Supplementary Note: Residue-Level Analysis of a Nanobody Interface with a Bacterial DUF488 Domain-Containing Protein

The target is a DUF488 domain-containing protein from Bacteria; the sequence shown may be one domain of it. The binder is a nanobody (VHH) of 123 residues. Both chains are numbered sequentially as shown, so binder positions do not follow an antibody numbering scheme.

Target sequence: MKTSYYFSNRIREHGLNLVAVSNSYPRHLPWLKEARQYRKLCPGWSLVKGYKKHNISWPNYLEIYHEDILDKLDPETVYSDLGDNAIILCWEKPGKLCHRRLIADWLYDHLRIRVNEL

Starting binder sequence: QVQLQESGGGLVQAGGSLRLSCTASGRTKYIKTMGWFRQAPGKEREFVATVNWRQGITDYADSVKGRFTISRDNAKNTVYLQMNSLKPEDTAVYYCAASFYLFYRAPEYFAYWGQGTQVTVSS

The predicted pose of the binder on its target:
């Protein structure tokens, strides 16, 4: 299992298990045609809007995401739903702060599964 | 919000020891890593050491390995930095930092910072 972002050159092969965890993604891109959205890990719309409007700080965004999303999920069920070969995707480039890395650390906390960024 | 309070800084002779403490208060439930950075005059803030809150995994800068030991007391929401065999080049302001992430050294991954405590090592 890995994390990446929608515009990575490393996710453009056929037959990859690509999983979007954002509320929207660029479905028009050829390599994302067979990607699926995993809604259980998508942030709430009001949370994303509040962050974009600068009403919510990045630390508060991560805290709210953890509390509202991750704390309510069973890590073993999420891992089974995604599959071991999943590549979890969102918008931000590597080195930018993103909830995909919070998901990765959450899986390590509970299942001891290391989920690296491509 | 999380507040970090450092203590234990001071003046010490080369070869001496100091123990720094940092207590976290506020909304600490989702903090996964705590650690220490330092900044000498005219230099950039550098990574010193971290410990993962749940896993207890430690990480050290090469310059402090074997001399510094980071530890945690989860009941007190406190991390400690035991600094032994101190050198004049260890002189800096030491900052406690806390992260929502497990495995990063770069300062931008740390959401919360203490005000810093001065460590001065005289020859």
């Amino acid at each position: 299992m890995k994390t990446s972002y929608y515009f990575s050159n490393r996710i453009r092969e056929h037959g990859l298990n690509l999983v979007a965890v954002s509320n929207s993604y660029p479905r028009h891109l050829p390599w994302l045609k067979e990607a699926r959205q995993y809604r259980k890990l998508c942030p709430g719309w009001s949370l994303v809007k509040g962050y974009k409007k600068h009403n919510i700080s990045w630390p508060n965004y991560l805290e709210i995401y953890h509390e509202d999303i991750l704390d309510k999920l069973d890590p073993e069920t999420v891992y089974s739903d995604l599959g071991d070969n999943a590549i979890i995707l969102c918008w931000e480039k590597p080195g930018k702060l993103c909830h995909r890395r919070l998901i990765a650390d959450w899986l390590y906390d509970h299942l001891r599964i290391r989920v690296n960024e491509l | 919000q999380v507040q970090l309070q450092e203590s234990g800084g001071g003046l010490v002779q080369a070869g001496g020891s100091l123990r720094l403490s940092c207590t976290a208060s506020g909304r600490t439930k989702y903090i996964k890593t705590m650690g220490w950075f330092r900044q000498a005059p005219g230099k950039e803030r550098e990574f010193v050491a971290t410990v993962n809150w749940r896993q207890g995994i430690t990480d050290y800068a090469d310059s402090v390995k074997g001399r510094f030991t980071i530890s945690r007391d989860n009941a007190k929401n406190t991390v400690y930095l035991q600094m032994n065999s101190l050198k004049p080049e260890d002189t800096a302001v030491y900052y406690c930092a806390a992260s929502f992430y497990l495995f990063y050294r770069a300062p931008e991954y740390f959401a919360y910072w203490g005000q810093g405590t001065q460590v001065t090592v005289s020859s």

The site on the target combines helical residues, among them Trp58, Leu62, Glu63, Glu67, Asp71, Arg101, Asp105, Tyr108 and Asp109, with loop residues from Gly95 to Cys98 and at Arg112 and Arg114. It is rich in acidic groups, interspersed with nonpolar and aromatic surface. In the starting model, CDR1 of the binder faces the acidic residues, CDR2 meets Tyr108 and Asp109, and CDR3 covers much of the remainder.

Structures and outcomes alike are computed: each result is a predicted change in binding, and none is a measurement. The parent sequence is the best design so far, and a substitution is carried forward only if it is predicted to improve on that parent.

Trial 1. The substitution is Tyr30Arg, in CDR1. The binder's Tyr30 packs on the target's Glu63, His66, Glu67 and Asp71 and hydrogen-bonds to Asp71. The variant is predicted to bind the target far less strongly than the parent sequence. No reliable placement of Arg30 emerges. Although its positive charge should suit the acidic neighbors, it lacks the aromatic ring, which may matter more here.

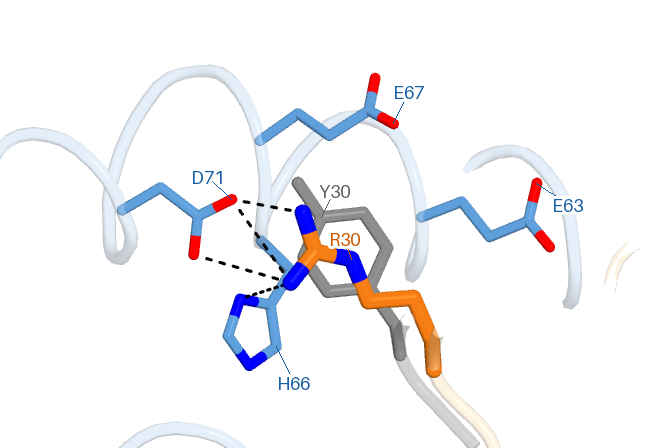
Close-up of Tyr30Arg, with the old side chain gray, the new one orange and the target's Glu63, His66, Glu67 and Asp71 blue. Throughout, dashed lines are the polar contacts of just the one model drawn; some don't hold up in repeat predictions, and the text doesn't count them.

Trial 2. The substitution is Tyr109Trp, in CDR3. The binder's Tyr109 packs on the target's Leu97. Against the parent sequence, Tyr109Trp is predicted to leave a better binder, and it is carried forward. Trp109 packs on both Gly95 and Leu97, probably because its larger ring system covers more of the loop. Elsewhere, Lys32 gains packing on Asp105 and Tyr112 a hydrogen bond to Glu63, while Arg27 loses its packing on Glu63.

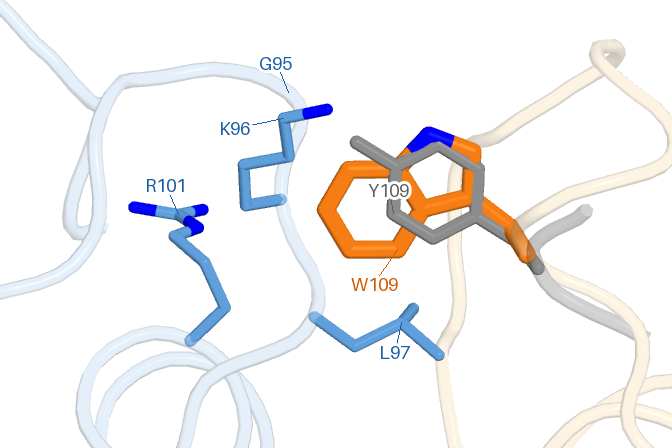
Close-up of Tyr109Trp with the target's Gly95, Lys96, Leu97 and Arg101.

Trial 3. The substitution is Tyr101Thr, in CDR3. In the parent sequence, the binder's Tyr101 packs on the target's Leu62, Leu97, Arg101 and Leu102, and its side chain hydrogen-bonds to the backbone of Cys98. Tyr101Thr is predicted to reduce affinity for the target severely. The position of Thr101 cannot be modelled with confidence; its small side chain probably cannot replace the broad tyrosine ring.

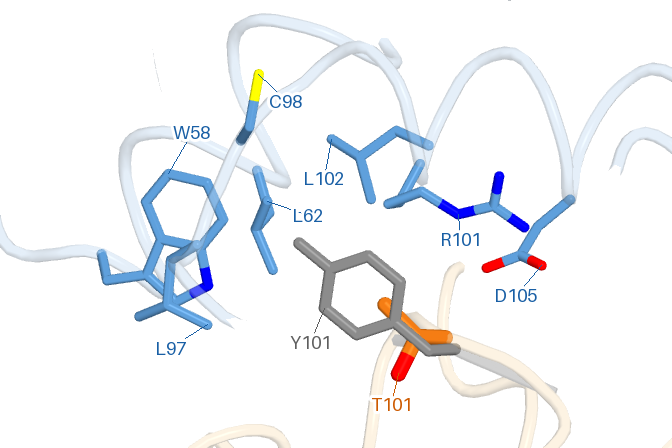
Close-up of Tyr101Thr with the target's Trp58, Leu62, Leu97, Cys98, Arg101, Leu102 and Asp105.

Trial 4. The substitution is Tyr101Met, replacing the same tyrosine and its contacts with Leu62, Leu97, Cys98, Arg101 and Leu102 of the target. The binder bearing Tyr101Met is predicted to engage the target far less tightly than the parent sequence does. Met101 packs only on Arg101 and Leu102, and Tyr112 loses its hydrogen bond to Glu63. Methionine is nonpolar but has neither a ring nor a hydroxyl, a likely part of the loss.

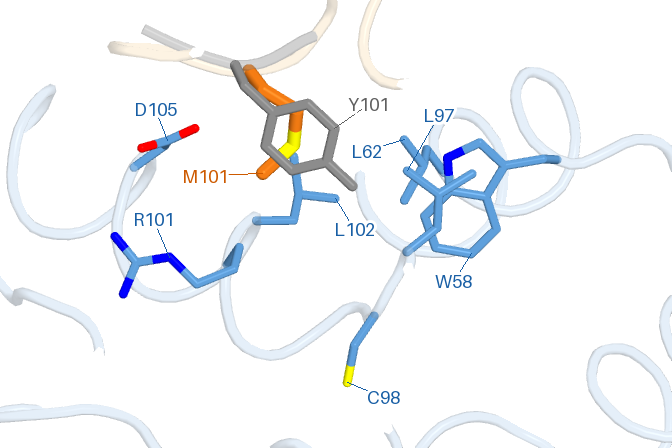
Close-up of Tyr101Met with the target's Leu62, Leu97, Cys98, Arg101 and Leu102.

Trial 5. The substitution is Tyr101Lys, at the position where the binder's tyrosine packs on four target residues and bonds to the backbone of Cys98. In terms of binding, Tyr101Lys is predicted to be a large step backward from the parent sequence. The model does not settle on a trustworthy arrangement for Lys101. A flexible, charged chain is probably a poor substitute for an aromatic ring beside Leu62 and Leu97.

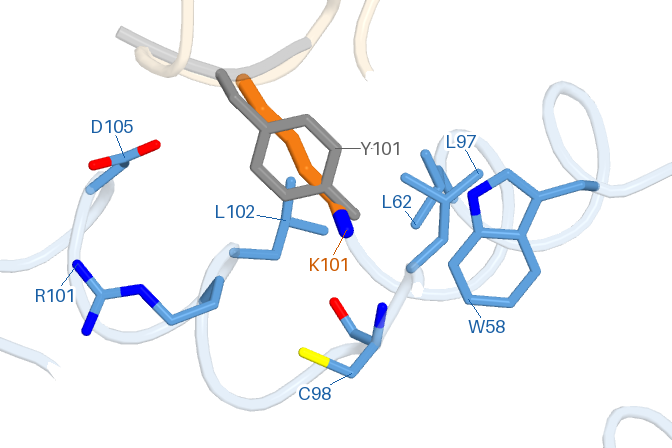
Close-up of Tyr101Lys, the variant laid onto the earlier design's pose, with the target's Leu62, Leu97, Cys98, Arg101 and Leu102.

Trial 6. The substitution is Phe103Val, in CDR3. The binder's Phe103 packs on the target's Tyr108 and Arg114. The variant is predicted to bind the target less strongly than the parent sequence. Val103 keeps no lasting contact with the target, plausibly because it is smaller and not aromatic.

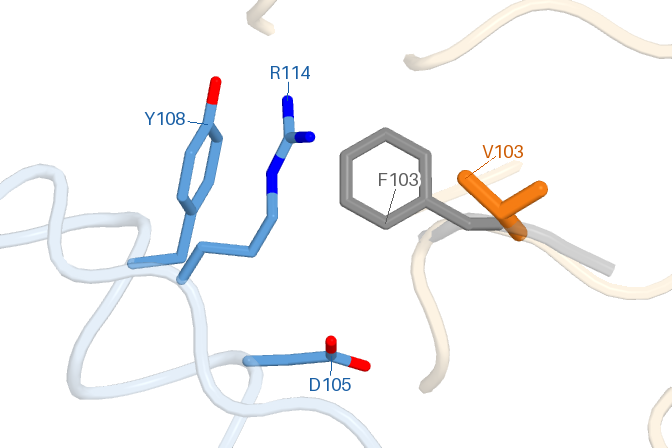
Close-up of Phe103Val with the target's Asp105, Tyr108 and Arg114.

Trial 7. The substitution is Arg27Met, in CDR1. In the parent sequence, the binder's Arg27 forms salt bridges with the target's Glu63 and Glu67. Against the parent sequence, Arg27Met is predicted to leave a poorer binder. Met27 makes only marginal contact with the two glutamates, and the likely reason is simple: methionine has no charge to offer them.

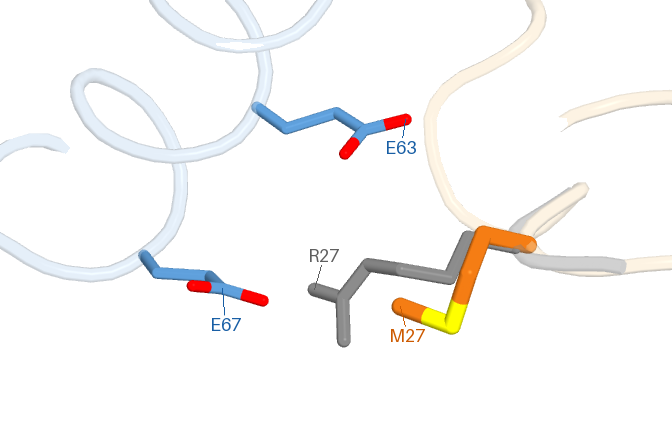
Close-up of Arg27Met with the target's Glu63 and Glu67.

Trial 8. The substitution is Tyr101Ile, again replacing the tyrosine that packs on the target's Leu62, Leu97, Arg101 and Leu102 and bonds to the Cys98 backbone. Tyr101Ile is predicted to reduce affinity for the target by a large margin. Where Ile101 sits remains uncertain. Its nonpolar character suits the leucines, but it lacks both the ring and the hydroxyl of tyrosine, which may explain the loss.

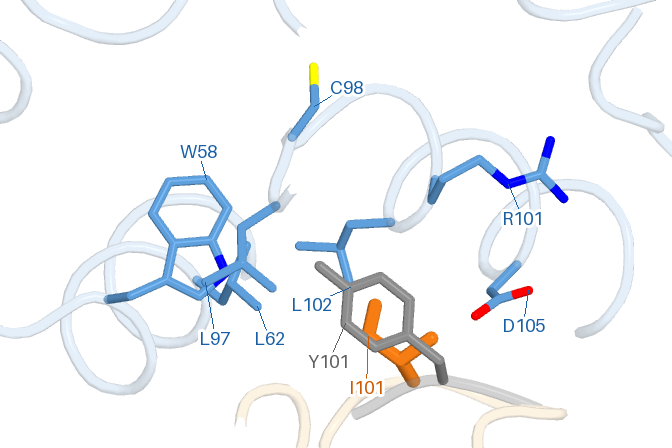
Close-up of Tyr101Ile with the target's Leu62, Leu97, Cys98, Arg101 and Leu102.

Trial 9. The substitution is Phe103Ile, at the binder position that packs on the target's Tyr108 and Arg114. The binder bearing Phe103Ile is predicted to engage the target less tightly than the parent sequence does. Ile103 holds no stable contact. Trp109 gains packing on Lys96, while Tyr101 loses its packing on Leu97. As with valine, the missing aromatic ring is a plausible cause.

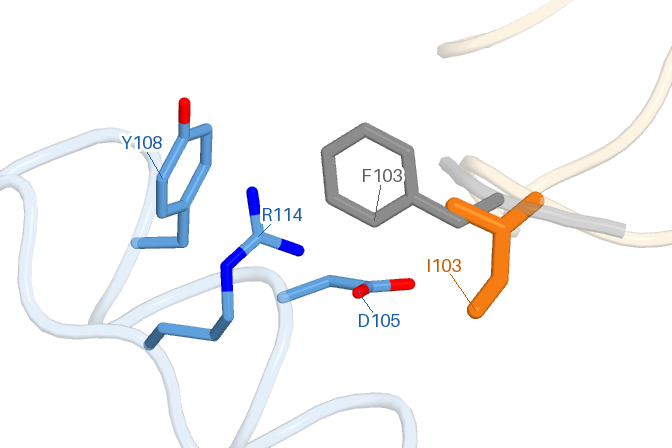
Close-up of Phe103Ile with the target's Asp105, Tyr108 and Arg114.

Trial 10. The substitution is Gln55His, in CDR2. The binder's Gln55 packs on the target's Tyr108 and hydrogen-bonds to Asp109. In terms of binding, Gln55His is predicted to be an improvement over the parent sequence, and it joins Tyr109Trp in the new parent. His55 keeps both contacts and adds packing on Asp109, perhaps because its aromatic ring suits this mixed aromatic and acidic patch. Ile57 also gains packing on Tyr108, whereas Lys32 loses its packing on Asp105 and Tyr112 its hydrogen bond to Glu63.

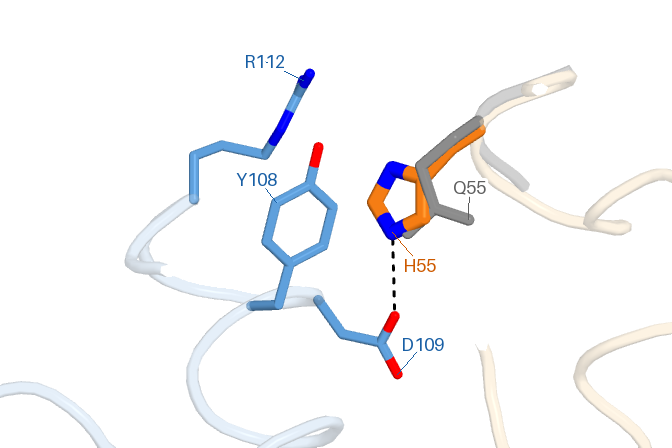
Close-up of Gln55His with the target's Tyr108, Asp109 and Arg112.

Trial 11. The substitution is Arg54Ser, in CDR2. The binder's Arg54 packs on the target's Asp109, and its side chain hydrogen-bonds to that residue's backbone. The variant is predicted to bind the target less strongly than the parent sequence. Ser54 has no persistent contact, probably because it is too short, and His55 loses its packing on Asp109. Lys32 regains packing on Asp105 and Tyr112 its hydrogen bond to Glu63, evidently without compensating.

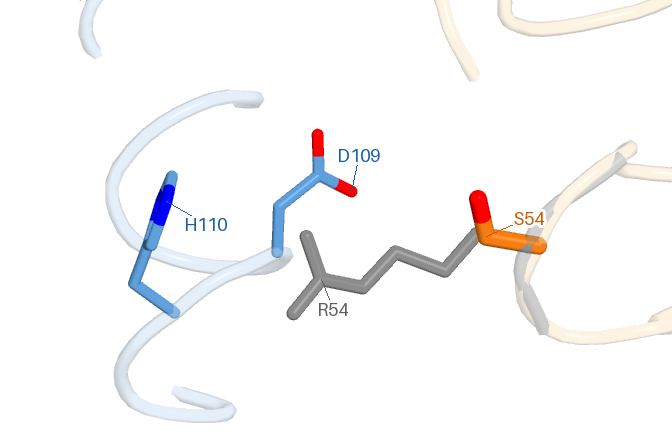
Close-up of Arg54Ser with the target's Asp109 and His110.

Trial 12. The substitution is Tyr101Glu, at the CDR3 position whose tyrosine contacts the target's Leu62, Leu97, Cys98, Arg101 and Leu102. Against the parent sequence, Tyr101Glu is predicted to leave a far poorer binder. Glu101 cannot be placed dependably. Its charge might have suited Arg101, but glutamate offers no aromatic surface to the leucines.

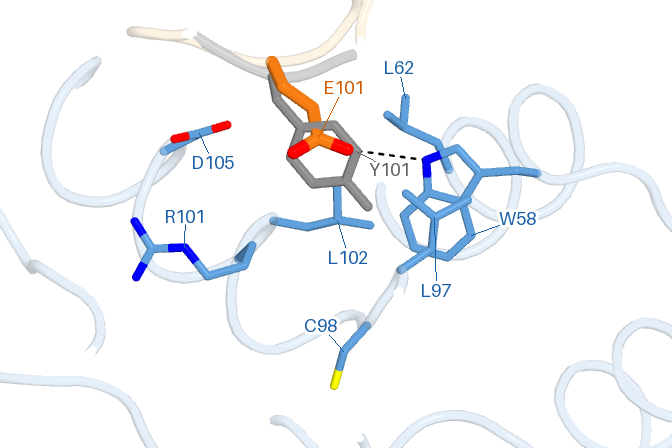
Close-up of Tyr101Glu with the target's Leu62, Leu97, Cys98, Arg101 and Leu102.

Trial 13. The substitution is Tyr101Trp, which exchanges one aromatic residue for another where the binder's tyrosine packs on four target residues and bonds to the Cys98 backbone. Tyr101Trp is predicted to reduce affinity for the target greatly. Trp101 retains all four packing contacts and adds Trp58, but the hydrogen bond to Cys98 is gone, and Trp109 loses its packing on Arg101. Losing the tyrosine hydroxyl is a plausible contributor.

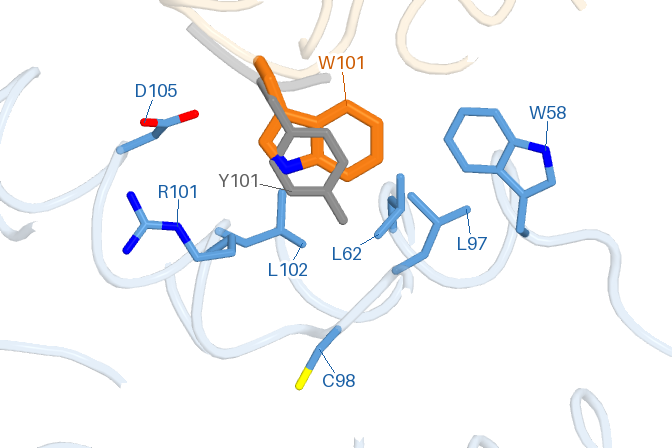
Close-up of Tyr101Trp with the target's Trp58, Leu62, Leu97, Cys98 and Arg101.

Trial 14. The substitution is Ile57Phe, in CDR2. The binder's Ile57 packs on the target's Tyr108. The binder bearing Ile57Phe is predicted to engage the target less tightly than the parent sequence does. Phe57 still packs on Tyr108, so the contacts do not explain the loss.

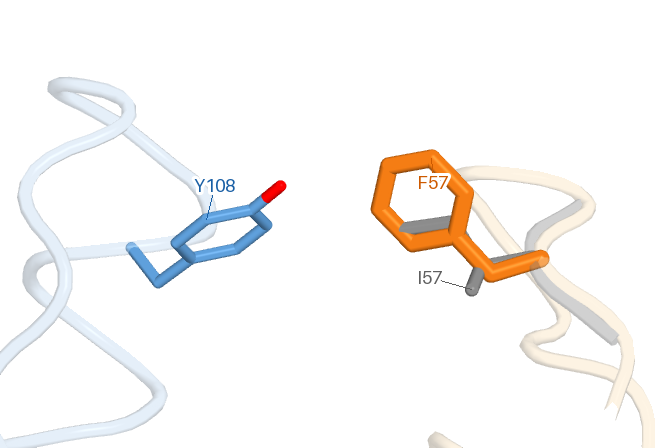
Close-up of Ile57Phe with the target's Tyr108.

Trial 15. The substitution is Tyr104Ile, in CDR3. The binder's Tyr104 hydrogen-bonds to the target's Arg101. In terms of binding, Tyr104Ile is predicted to be neither a clear gain nor a clear loss relative to the parent sequence, which is retained. Ile104 makes no steady contact, as expected of a side chain that cannot hydrogen-bond. Lys32 gains packing on Asp105, the backbone of Leu102 bonds to Arg101, and His55 now bonds to the backbone of Asp109; these shifts may offset the loss.

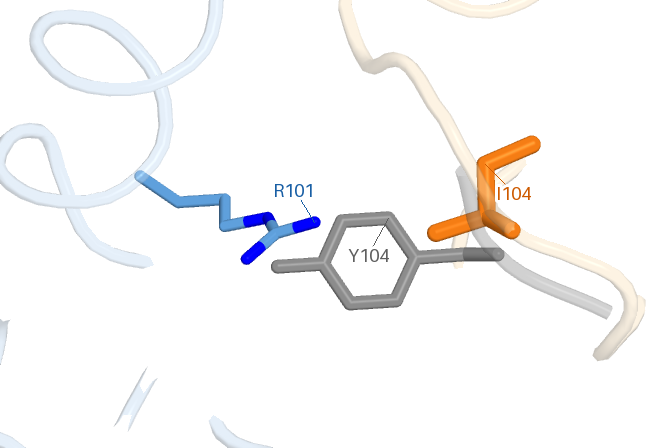
Close-up of Tyr104Ile with the target's Arg101.

Trial 16. The substitution is Leu102Arg, in CDR3. The binder's Leu102 packs on the target's Asp105 and Tyr108, and its backbone hydrogen-bonds to Asp105. The variant is predicted to bind the target far less strongly than the parent sequence. Arg102 nevertheless keeps these contacts and adds a salt bridge with Asp109, while His55 loses its packing there. The contacts do not account for so large a drop.

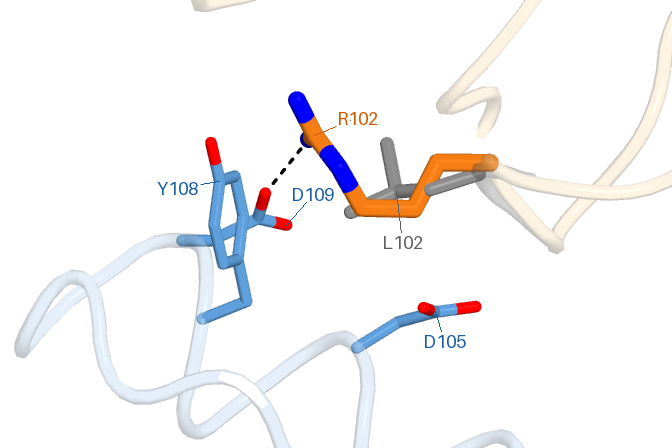
Close-up of Leu102Arg with the target's Asp105, Tyr108 and Asp109.

Trial 17. The substitution is Tyr101Lys once more, now with His55 present in the parent; the tyrosine's contacts with the target are unchanged. Against the parent sequence, Tyr101Lys is predicted to leave a far poorer binder. Lys101 again finds no well-supported position, consistent with the need for an aromatic ring.

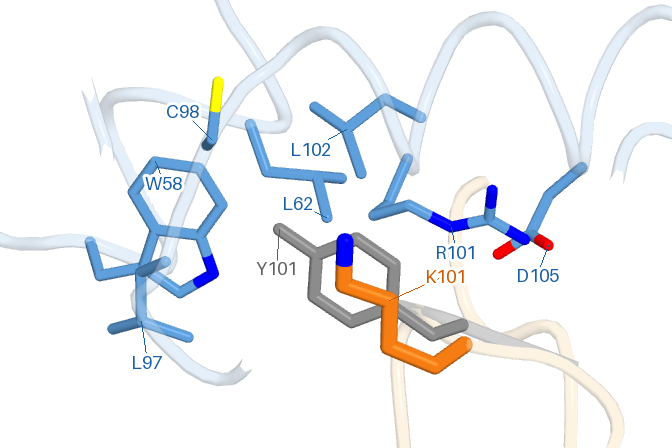
Close-up of Tyr101Lys with the target's Leu62, Leu97, Cys98, Arg101 and Leu102.

Trial 18. The substitution is Phe103Ile, also repeated in the His55 background, where Phe103 still packs on the target's Tyr108 and Arg114. Phe103Ile is predicted to reduce affinity for the target. Ile103 again lacks a settled contact. Lys32 gains packing on Asp105, but His55 loses its packing on Asp109 and Ile57 its packing on Tyr108. The absent ring remains the likely cause.

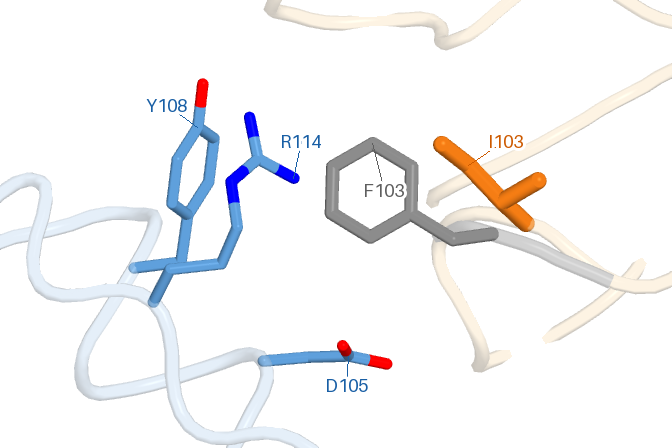
Close-up of Phe103Ile with the target's Asp105, Tyr108 and Arg114.

The best design overall carries Tyr109Trp and Gln55His. It is predicted to bind far more strongly than the starting sequence, and its modelled interface is held with moderate confidence.

Final binder sequence: QVQLQESGGGLVQAGGSLRLSCTASGRTKYIKTMGWFRQAPGKEREFVATVNWRHGITDYADSVKGRFTISRDNAKNTVYLQMNSLKPEDTAVYYCAASFYLFYRAPEWFAYWGQGTQVTVSS

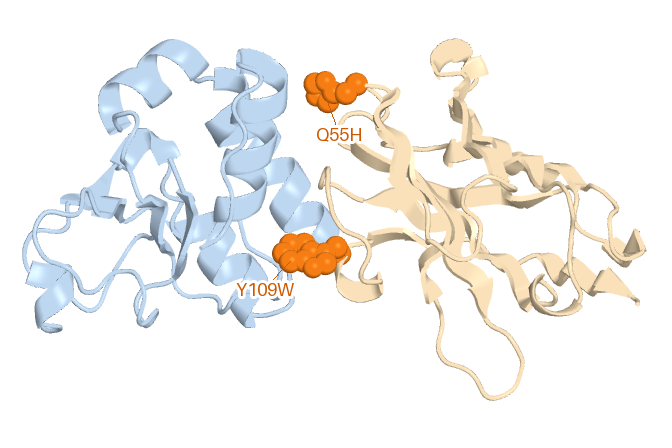
The whole final complex, with the target pale blue, the binder pale orange and the side chains that differ from the start shown as orange spheres.

What this target wants from a binder, as far as the predictions go, is an aromatic CDR3 flanked by polar and charged CDR1 and CDR2 contacts. Position 101 is the most thoroughly tested, and tyrosine is favored there over every alternative tried: small, aliphatic, charged or tryptophan. A ring and a hydroxyl together appear to suit the surface around Leu62, Leu97 and Cys98. Position 103 favors phenylalanine over valine and isoleucine against Tyr108 and Arg114, and position 109 favors tryptophan over tyrosine beside Gly95 and Leu97.

In CDR1, the predictions favor arginine over methionine at position 27, facing Glu63 and Glu67, and tyrosine over arginine at position 30. Acidic surroundings alone therefore do not justify adding positive charge. In CDR2, they favor a long arginine over serine at position 54, near Asp109, and histidine over glutamine at position 55, against Tyr108 and Asp109.

Leucine at position 102 and isoleucine at position 57 are also best kept, although the contacts do not show why; an added salt bridge did not rescue Leu102Arg. Position 104 appears more tolerant, since isoleucine is predicted to perform about as well as tyrosine. Most of these lessons rest on a single substitution, and all of them await experimental testing.